Nanobody variants against an archaeal UPF0033 domain-containing protein

Target, a UPF0033 domain-containing protein from Archaea: MTFEDTPTETLDAKGLNCPMPVVEAKRAVDDLDDGDVLEVVATDPGSVNDVAGWADNTPGVELEAQDEDETGGDTSSSDEPTRTIYTHYVRKTE

Starting nanobody, numbered sequentially along its chain: EVQLVESGGGVVQPGGSLRLSCAASGFTDDSPYGYWYRQAAGIERELIAAILGKNYPLYVDSVKGRFTISRDNSENTMYLQMNSLRAEDTGLYYCARDDSYYSSSSPEEGYIWGQGTLVTVSS

A model of the two together, with the target as the first chain:
């Protein structure tokens, strides 16, 4: 089930290698108000564990949802690379 | 005034080890977050390791398994243990920490930085 709340902000972390998506997410969350949701969009599969671990170890940050999606996977050309988009929804709770 | 001071840099041979220290002073909070960046000649400063949350360490792939970030809160000091050093690890190493007042314009503008300690890996 996808996350249904509208995120307050979106962080584009596509193309960033770990741990940069989490470092950028932490900085973006620090700028949010309590209750706000940050949508983090990444392509490094390591972001799944890094975001979850960071939220689990950080009072005031909750991971609401993580989604995976494939880009280009249903194109008619087999030579276009498919990449997975990882989307993380993080709520500032303090 | 707040201050970060790096030490421990030097010249080592490939395969060698160094331990960098980042002593913090003048801070009024116990922020759990800390960062090590490095800058090679002609390249932008790059993050290599971070401590996030309650001592949650993270690394770029190029240093995983070789470098270990750690912190000693009783000494207000952060460390970077660097093992199995390679020539490409040569550069100026900076520690950094989030400013208590934070700007979102860029990572480097939102940090308090040390002056850097030079690491040279050469045979």
């Amino acid at each position: 089930m996808t996350f249904e709340d509208t995120p307050t902000e979106t962080l584009d972390a596509k193309g960033l290698n770990c741990p940069m998506p989490v470092v950028e997410a932490k900085r973006a969350v620090d700028d949010l108000d309590d209750g706000d949701v940050l949508e983090v969009v990444a392509t490094d599969p390591g972001s799944v564990n890094d975001v979850a671990g960071w939220a689990d170890n950080t009072p005031g940050v909750e991971l609401e949802a993580q989604d995976e999606d494939e880009t280009g996977g249903d194109t008619s050309s087999s030579d276009e690379p498919t990449r997975t988009i990882y989307t993380h929804y993080v709520r500032k709770t303090e | 005034e707040v201050q970060l001071v790096e030490s421990g840099g030097g010249v080592v041979q490939p395969g060698g080890s160094l331990r960098l220290s980042c002593a913090a002073s003048g801070f009024t909070d116990d922020s759990p977050y800390g960062y090590w960046y490095r800058q090679a000649a002609g390249i932008e400063r790059e993050l290599i390791a971070a401590i996030l949350g309650k001592n949650y360490p993270l690394y770029v792939d190029s240093v995983k398994g070789r470098f270990t970030i750690s912190r000693d809160n009783s000494e207000n000091t952060m460390y970077l243990q660097m093992n199995s050093l390679r020539a490409e690890d040569t550069g100026l190493y900076y520690c950094a920490r989030d400013d208590s007042y934070y700007s979102s314009s860029s990572p480097e503008e939102g940090y308090i930085w040390g002056q850097g300690t030079l690491v040279t890996v050469s045979s």

All structures and binding outcomes described here were predicted by computation, and none was measured in an assay.

1. The first mutant combined K54R and L58F in CDR2, and predicted binding improved. Binder R54 kept the lysine's backbone hydrogen bond to target N57 and its contact with target P59. Binder F58 covered target P19, V22 and D50, as leucine had, and also reached target W54. Binder L52 gained target K26, while binder Y33 and Y56 lost hydrogen bonds. Broader packing may have outweighed those losses, though neither substitution was isolated. This mutant became the incumbent, the best design so far.

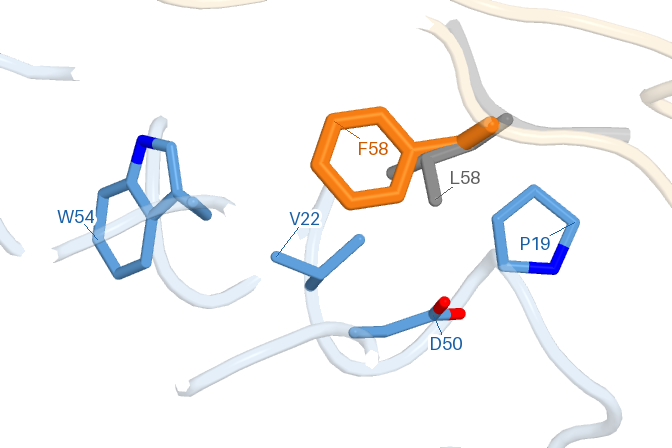
Binder L58F, with the old side chain in gray, the new one in orange, and target P19, V22, D50 and W54 in blue. Only one of the repeated predictions is pictured each time, with dashes for its possible hydrogen bonds; the description keeps to bonds found in a majority of the models.

2. With L52Q and R54L, computed binding went down sharply. In the incumbent, binder L52 lay against target V22, K26 and W54, and binder R54 against target P59. The mutant could not be placed reliably on the target. A polar amide probably suited the largely nonpolar surface beneath L52 poorly, but either substitution could have been responsible.

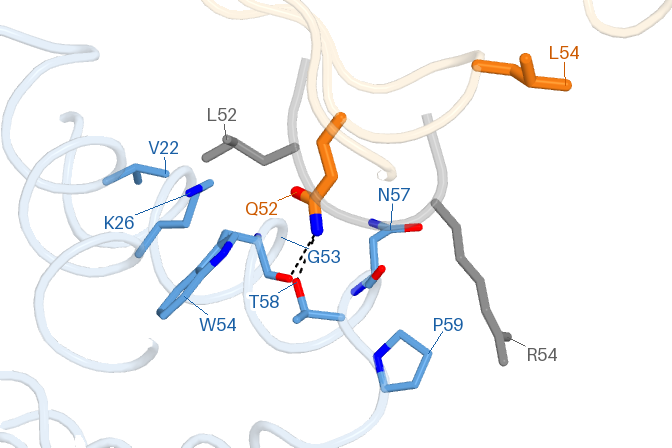
Binder L52Q and R54L, with target residues including V22, K26, W54, N57 and P59.

3. G53A, R54G, F58L and Y111N together reduced predicted binding. Glycine at binder position 54 lost both the backbone hydrogen bond to target N57 and the contact with target P59. Binder L58 fell short of target W54, and binder N111 let go of target R27. Binder L52 also lost target V22 and K26, although binder Y56 gained target W54. The interface appeared to have thinned in several places at once.

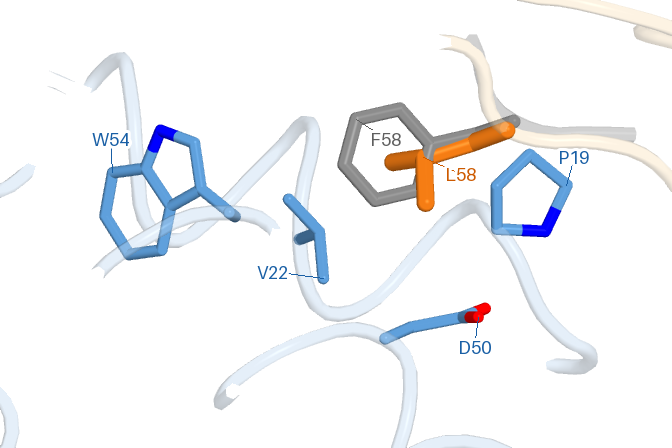
Binder F58L, with target P19, V22, D50 and W54.

4. L52Y alone produced a large predicted loss. The leucine had fitted against target V22, K26 and W54, whereas the tyrosine mutant gave no dependable model of the complex. The site probably lacked room for a rigid ring or a partner for its hydroxyl.

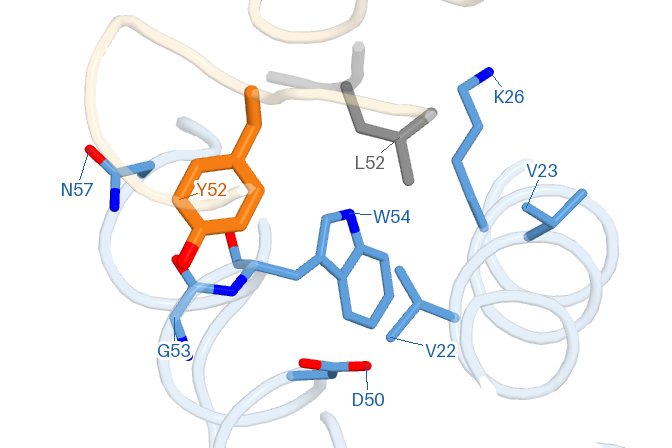
Binder L52Y, with target residues including V22, V23, K26 and W54.

5. Y59D greatly reduced predicted binding. Binder Y59 had only grazed target C18 and P19, and the mutant's placement was uncertain, so contacts did not explain the size of the effect. The ring may have supported the nanobody's own structure in a way that a short, charged side chain could not.

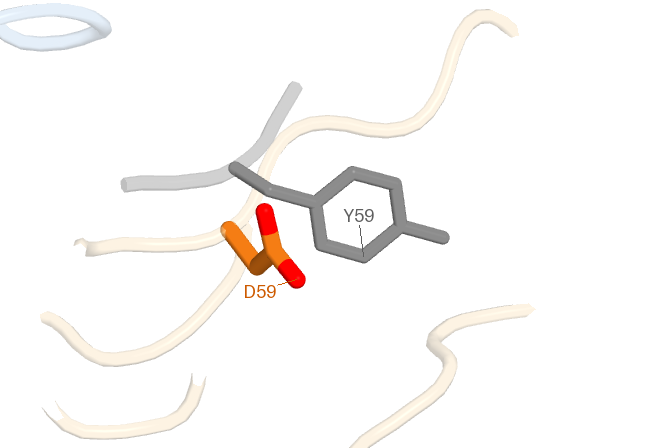
Binder Y59D, with no target residue near enough to be drawn.

6. When A50V, R54M, Y56T and Y59L were combined, computed binding fell far below the incumbent's. Binder A50 and Y59 had made only marginal contact, but binder R54 had rested on target P59, and binder Y56 on target G53 and N57. Threonine could hardly cover a helix surface as broadly as a flat ring, yet without a reliable complex the cause remained open.

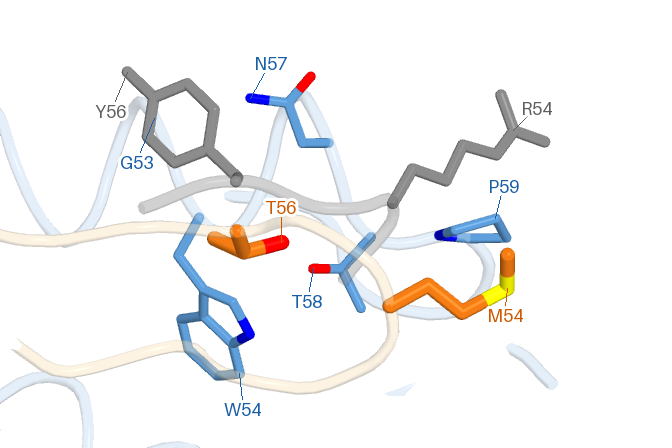
Binder Y56T and R54M, with target G53, W54, N57, T58 and P59.

7. The mutant carrying G53Q, R54I, Y56H and Y111Q showed a large predicted loss. Three substitutions reshaped the CDR2 segment facing target N57 and its neighbors, and the fourth removed a ring from target R27. No trustworthy arrangement emerged. Glutamine in place of glycine might have crowded the loop, but its effect could not be separated from the others.

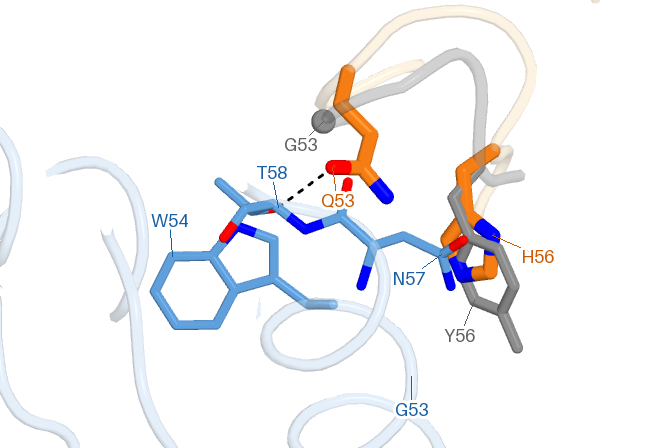
Binder Y56H and G53Q, with target G53, W54, N57 and T58.

8. Y33W, in CDR1, sent computed binding steeply down. Tryptophan lay against target K26 just as tyrosine had, so the contacts offered no explanation. Aromatic character alone was evidently insufficient, and the larger indole may have been a poorer fit.

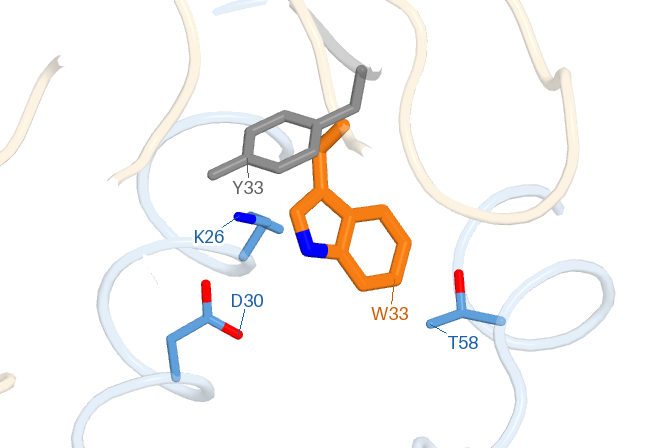
Binder Y33W, with target K26, D30 and T58.

9. Combining G53A, R54G, S106D and Y111N strongly reduced predicted binding. The substitutions removed side chains that had met target P59 and R27, and added a charge at binder position 106, which had lacked a stable contact. The complex could not be modelled with confidence. An aspartate in CDR3 might have been unwelcome near this acidic target, but it was not tested alone.

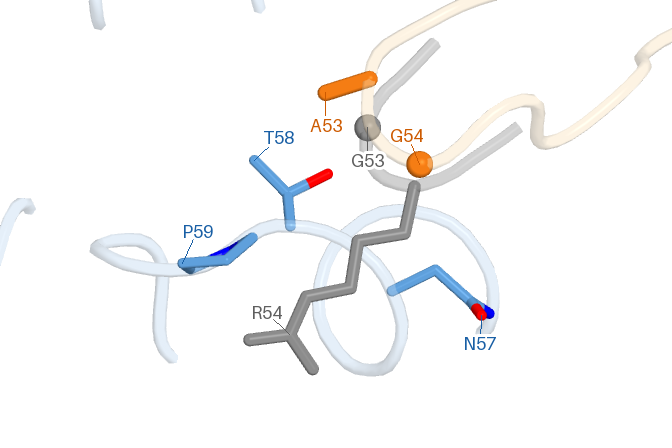
Binder R54G and G53A, with target N57, T58 and P59.

10. Y33D, A50V, Y59I and G110E brought a large predicted loss. Binder D33 formed a salt bridge with target K26, and binder V50 pressed against target V23, but binder I59 and E110 found no lasting partner. Meanwhile binder L47 lost target M20, binder L52 lost target K26, and binder R54 lost its backbone hydrogen bond to target N57. The new charge pair apparently could not repay the wider disturbance.

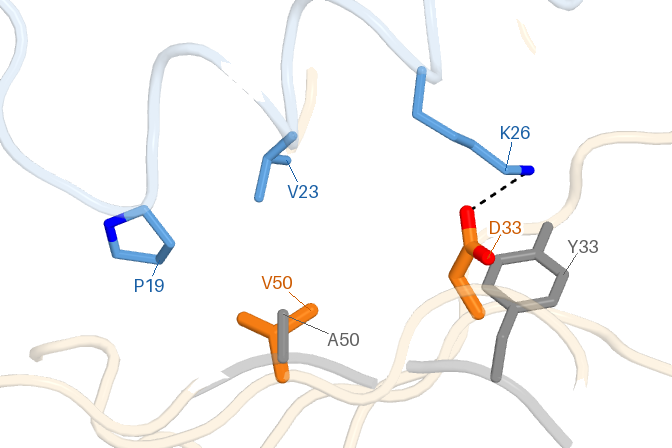
Binder Y33D and A50V, with target P19, V23 and K26.

11. After F58N, computed binding dropped markedly. The phenyl ring had spanned target P19, V22, D50 and W54, whereas asparagine lay only against P19 and hydrogen-bonded to D50. Binder Y33 and Y56 regained their hydrogen bonds, but binder L52 lost target K26 and W54, and binder R54 lost target P59. Nonpolar coverage seemed to matter more here than added polar bonds.

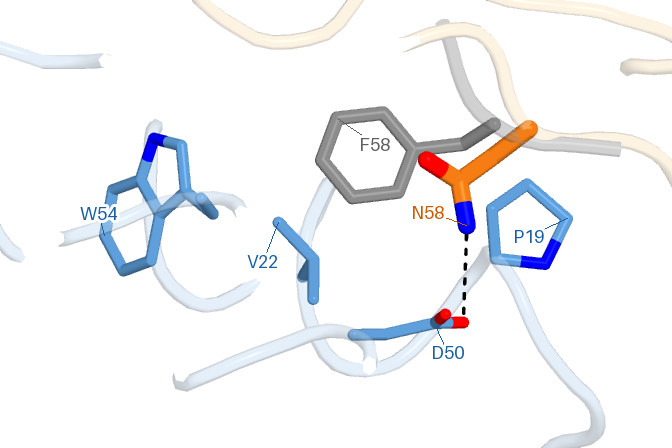
Binder F58N, with target P19, V22, D50 and W54.

12. S31N, G53A, F58L and Y111N together improved predicted binding. Binder N111 hydrogen-bonded to target R27, binder Y33 both leaned on and hydrogen-bonded to target W54, and framework Y37 met target M20. Binder N31 and A53 made only glancing contacts. Against this, binder L58 gave up target W54, binder L52 lost target V22 and K26, and the backbone bond to target N57 disappeared. This mutant differed from mutant 3 only in carrying N31 and retaining R54, so one or both accounted for their different outcomes. It became the incumbent.

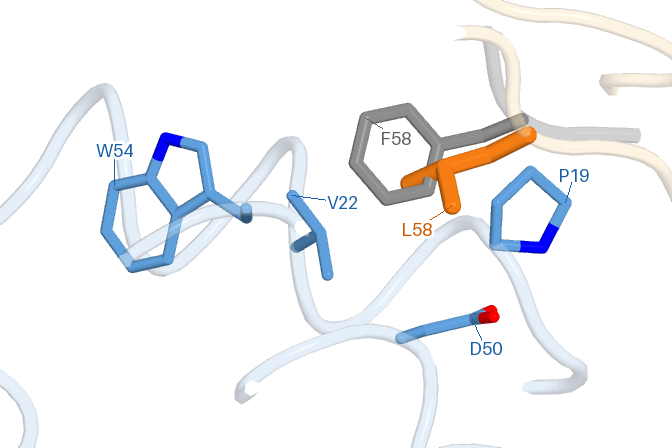
Binder F58L beside target P19, V22, D50 and W54.

13. S105R, in CDR3, gave a predicted gain. Serine had made no stable contact, whereas arginine formed a salt bridge with target E9 and lay against target A28. Its length and positive tip appeared to suit an acidic partner beyond serine's reach, at the cost of some packing between binder D98 and target K26. The substitution was carried forward in the new incumbent.

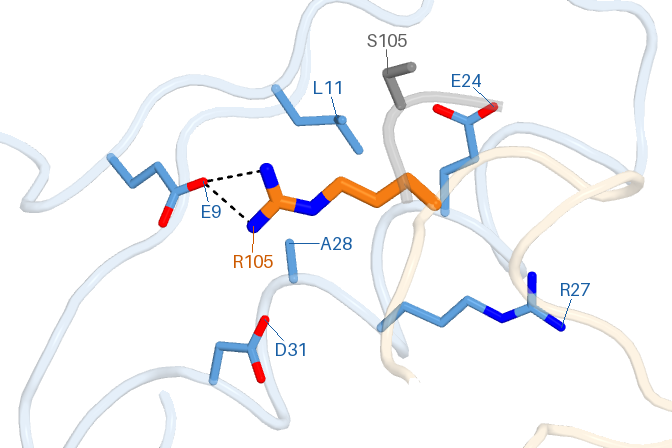
Binder S105R, with the old binder laid onto the new pose and target residues including E9, E24, A28 and D31.

14. With R105H, computed binding went down. Histidine kept neither the salt bridge to target E9 nor the contact with target A28. Being shorter and mostly uncharged at neutral pH, it probably shared serine's limitations, and arginine was retained.

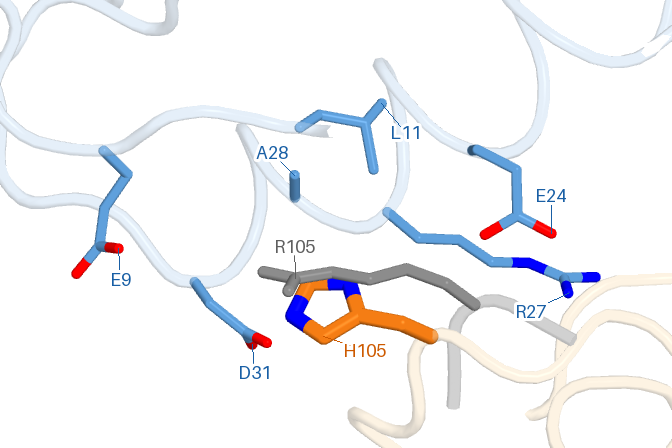
Binder R105H, with target residues including E9, E24, A28 and D31.

15. Pairing Y35L with L58W reduced predicted binding severely. Binder Y35 had covered target V23, and binder L58 had covered target P19, V22 and D50. The mutant had no well-defined position on the target. Although binder position 58 had accommodated phenylalanine, tryptophan may have been too large, or the missing ring at position 35 may have mattered as much.

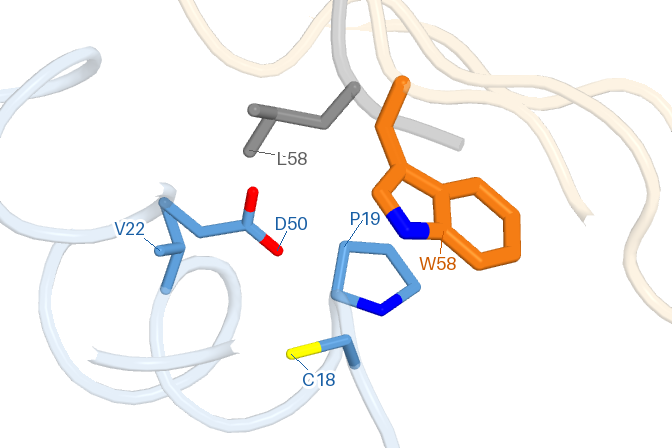
Binder L58W, with target C18, P19, V22 and D50.

16. P57T and P107D led to a large predicted loss. Binder position 57 made no lasting target contact before or after. Binder P107 had rested against target M20, but aspartate did not, and binder R105 also lost its hold on target E9 and A28. These losses suggested a rearranged CDR3.

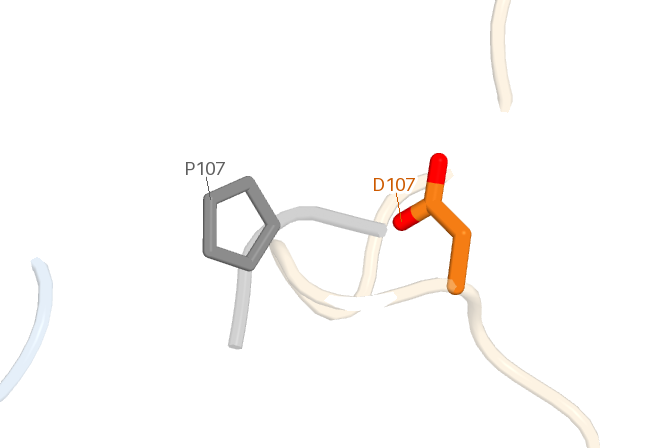
Binder P107D, with the old binder laid onto the new pose and no target residue near enough to be drawn.

17. P107D on its own lowered computed binding sharply. The contact with target M20 again vanished, along with those of binder R105, so P57T was not needed for a large loss. Proline probably served both as a nonpolar partner for methionine and as a backbone restraint that directed the arginine toward target E9.

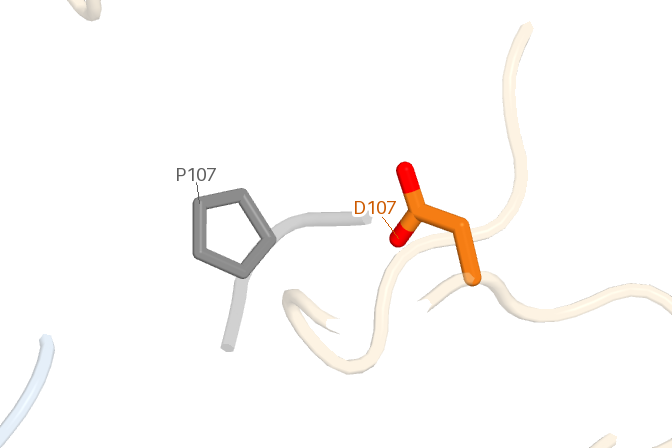
Binder P107D as a single substitution, with the old binder laid onto the new pose and no target residue within drawing range.

The best design was mutant 13, whose predicted binding was far better than that of the starting nanobody and whose interface was modelled with confidence. It carried S31N, G53A, K54R, S105R and Y111N, with position 58 back at leucine.

Final sequence: EVQLVESGGGVVQPGGSLRLSCAASGFTDDNPYGYWYRQAAGIERELIAAILARNYPLYVDSVKGRFTISRDNSENTMYLQMNSLRAEDTGLYYCARDDSYYSSRSPEEGNIWGQGTLVTVSS

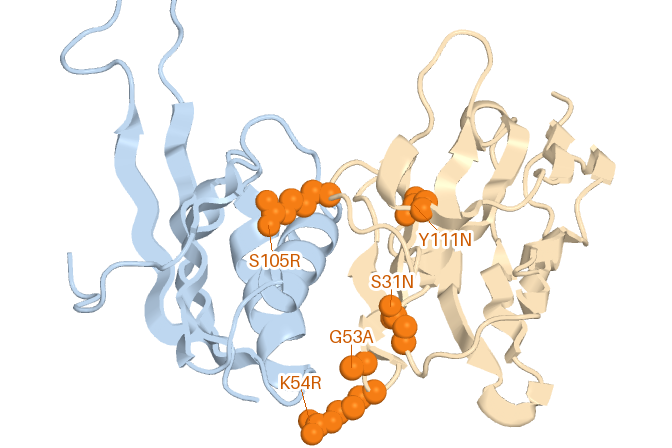
The whole final complex, with the target in pale blue, the binder in pale orange and the side chains that differ from the start as orange spheres.

The predictions favored nonpolar coverage of target P19, M20, V22, V23 and W54, supplied by binder Y33, Y35, Y37, L47, L52, L58 and P107. Single substitutions supported tyrosine at binder position 33, leucine at 52, proline at 107 and a hydrophobic residue at 58, where both leucine and phenylalanine appeared in improved designs. They also supported binder Y59, despite its slight contact. Binder R54 and Y56 covered the region around target N57, though both were varied only in combination with other changes.

Around this center, the predictions favored complementary polar groups: a long, positive side chain at binder position 105 for target E9 and, on the evidence of the modelled contacts, binder D98 for target K26 and R27 and binder N111 for target R27. They disfavored bulkier rings at binder positions 33 and 52, a small polar residue at 58, histidine at 105, and aspartate at 59 or 107. Added polar bonds accompanied predicted gains only where the nonpolar center stayed largely intact.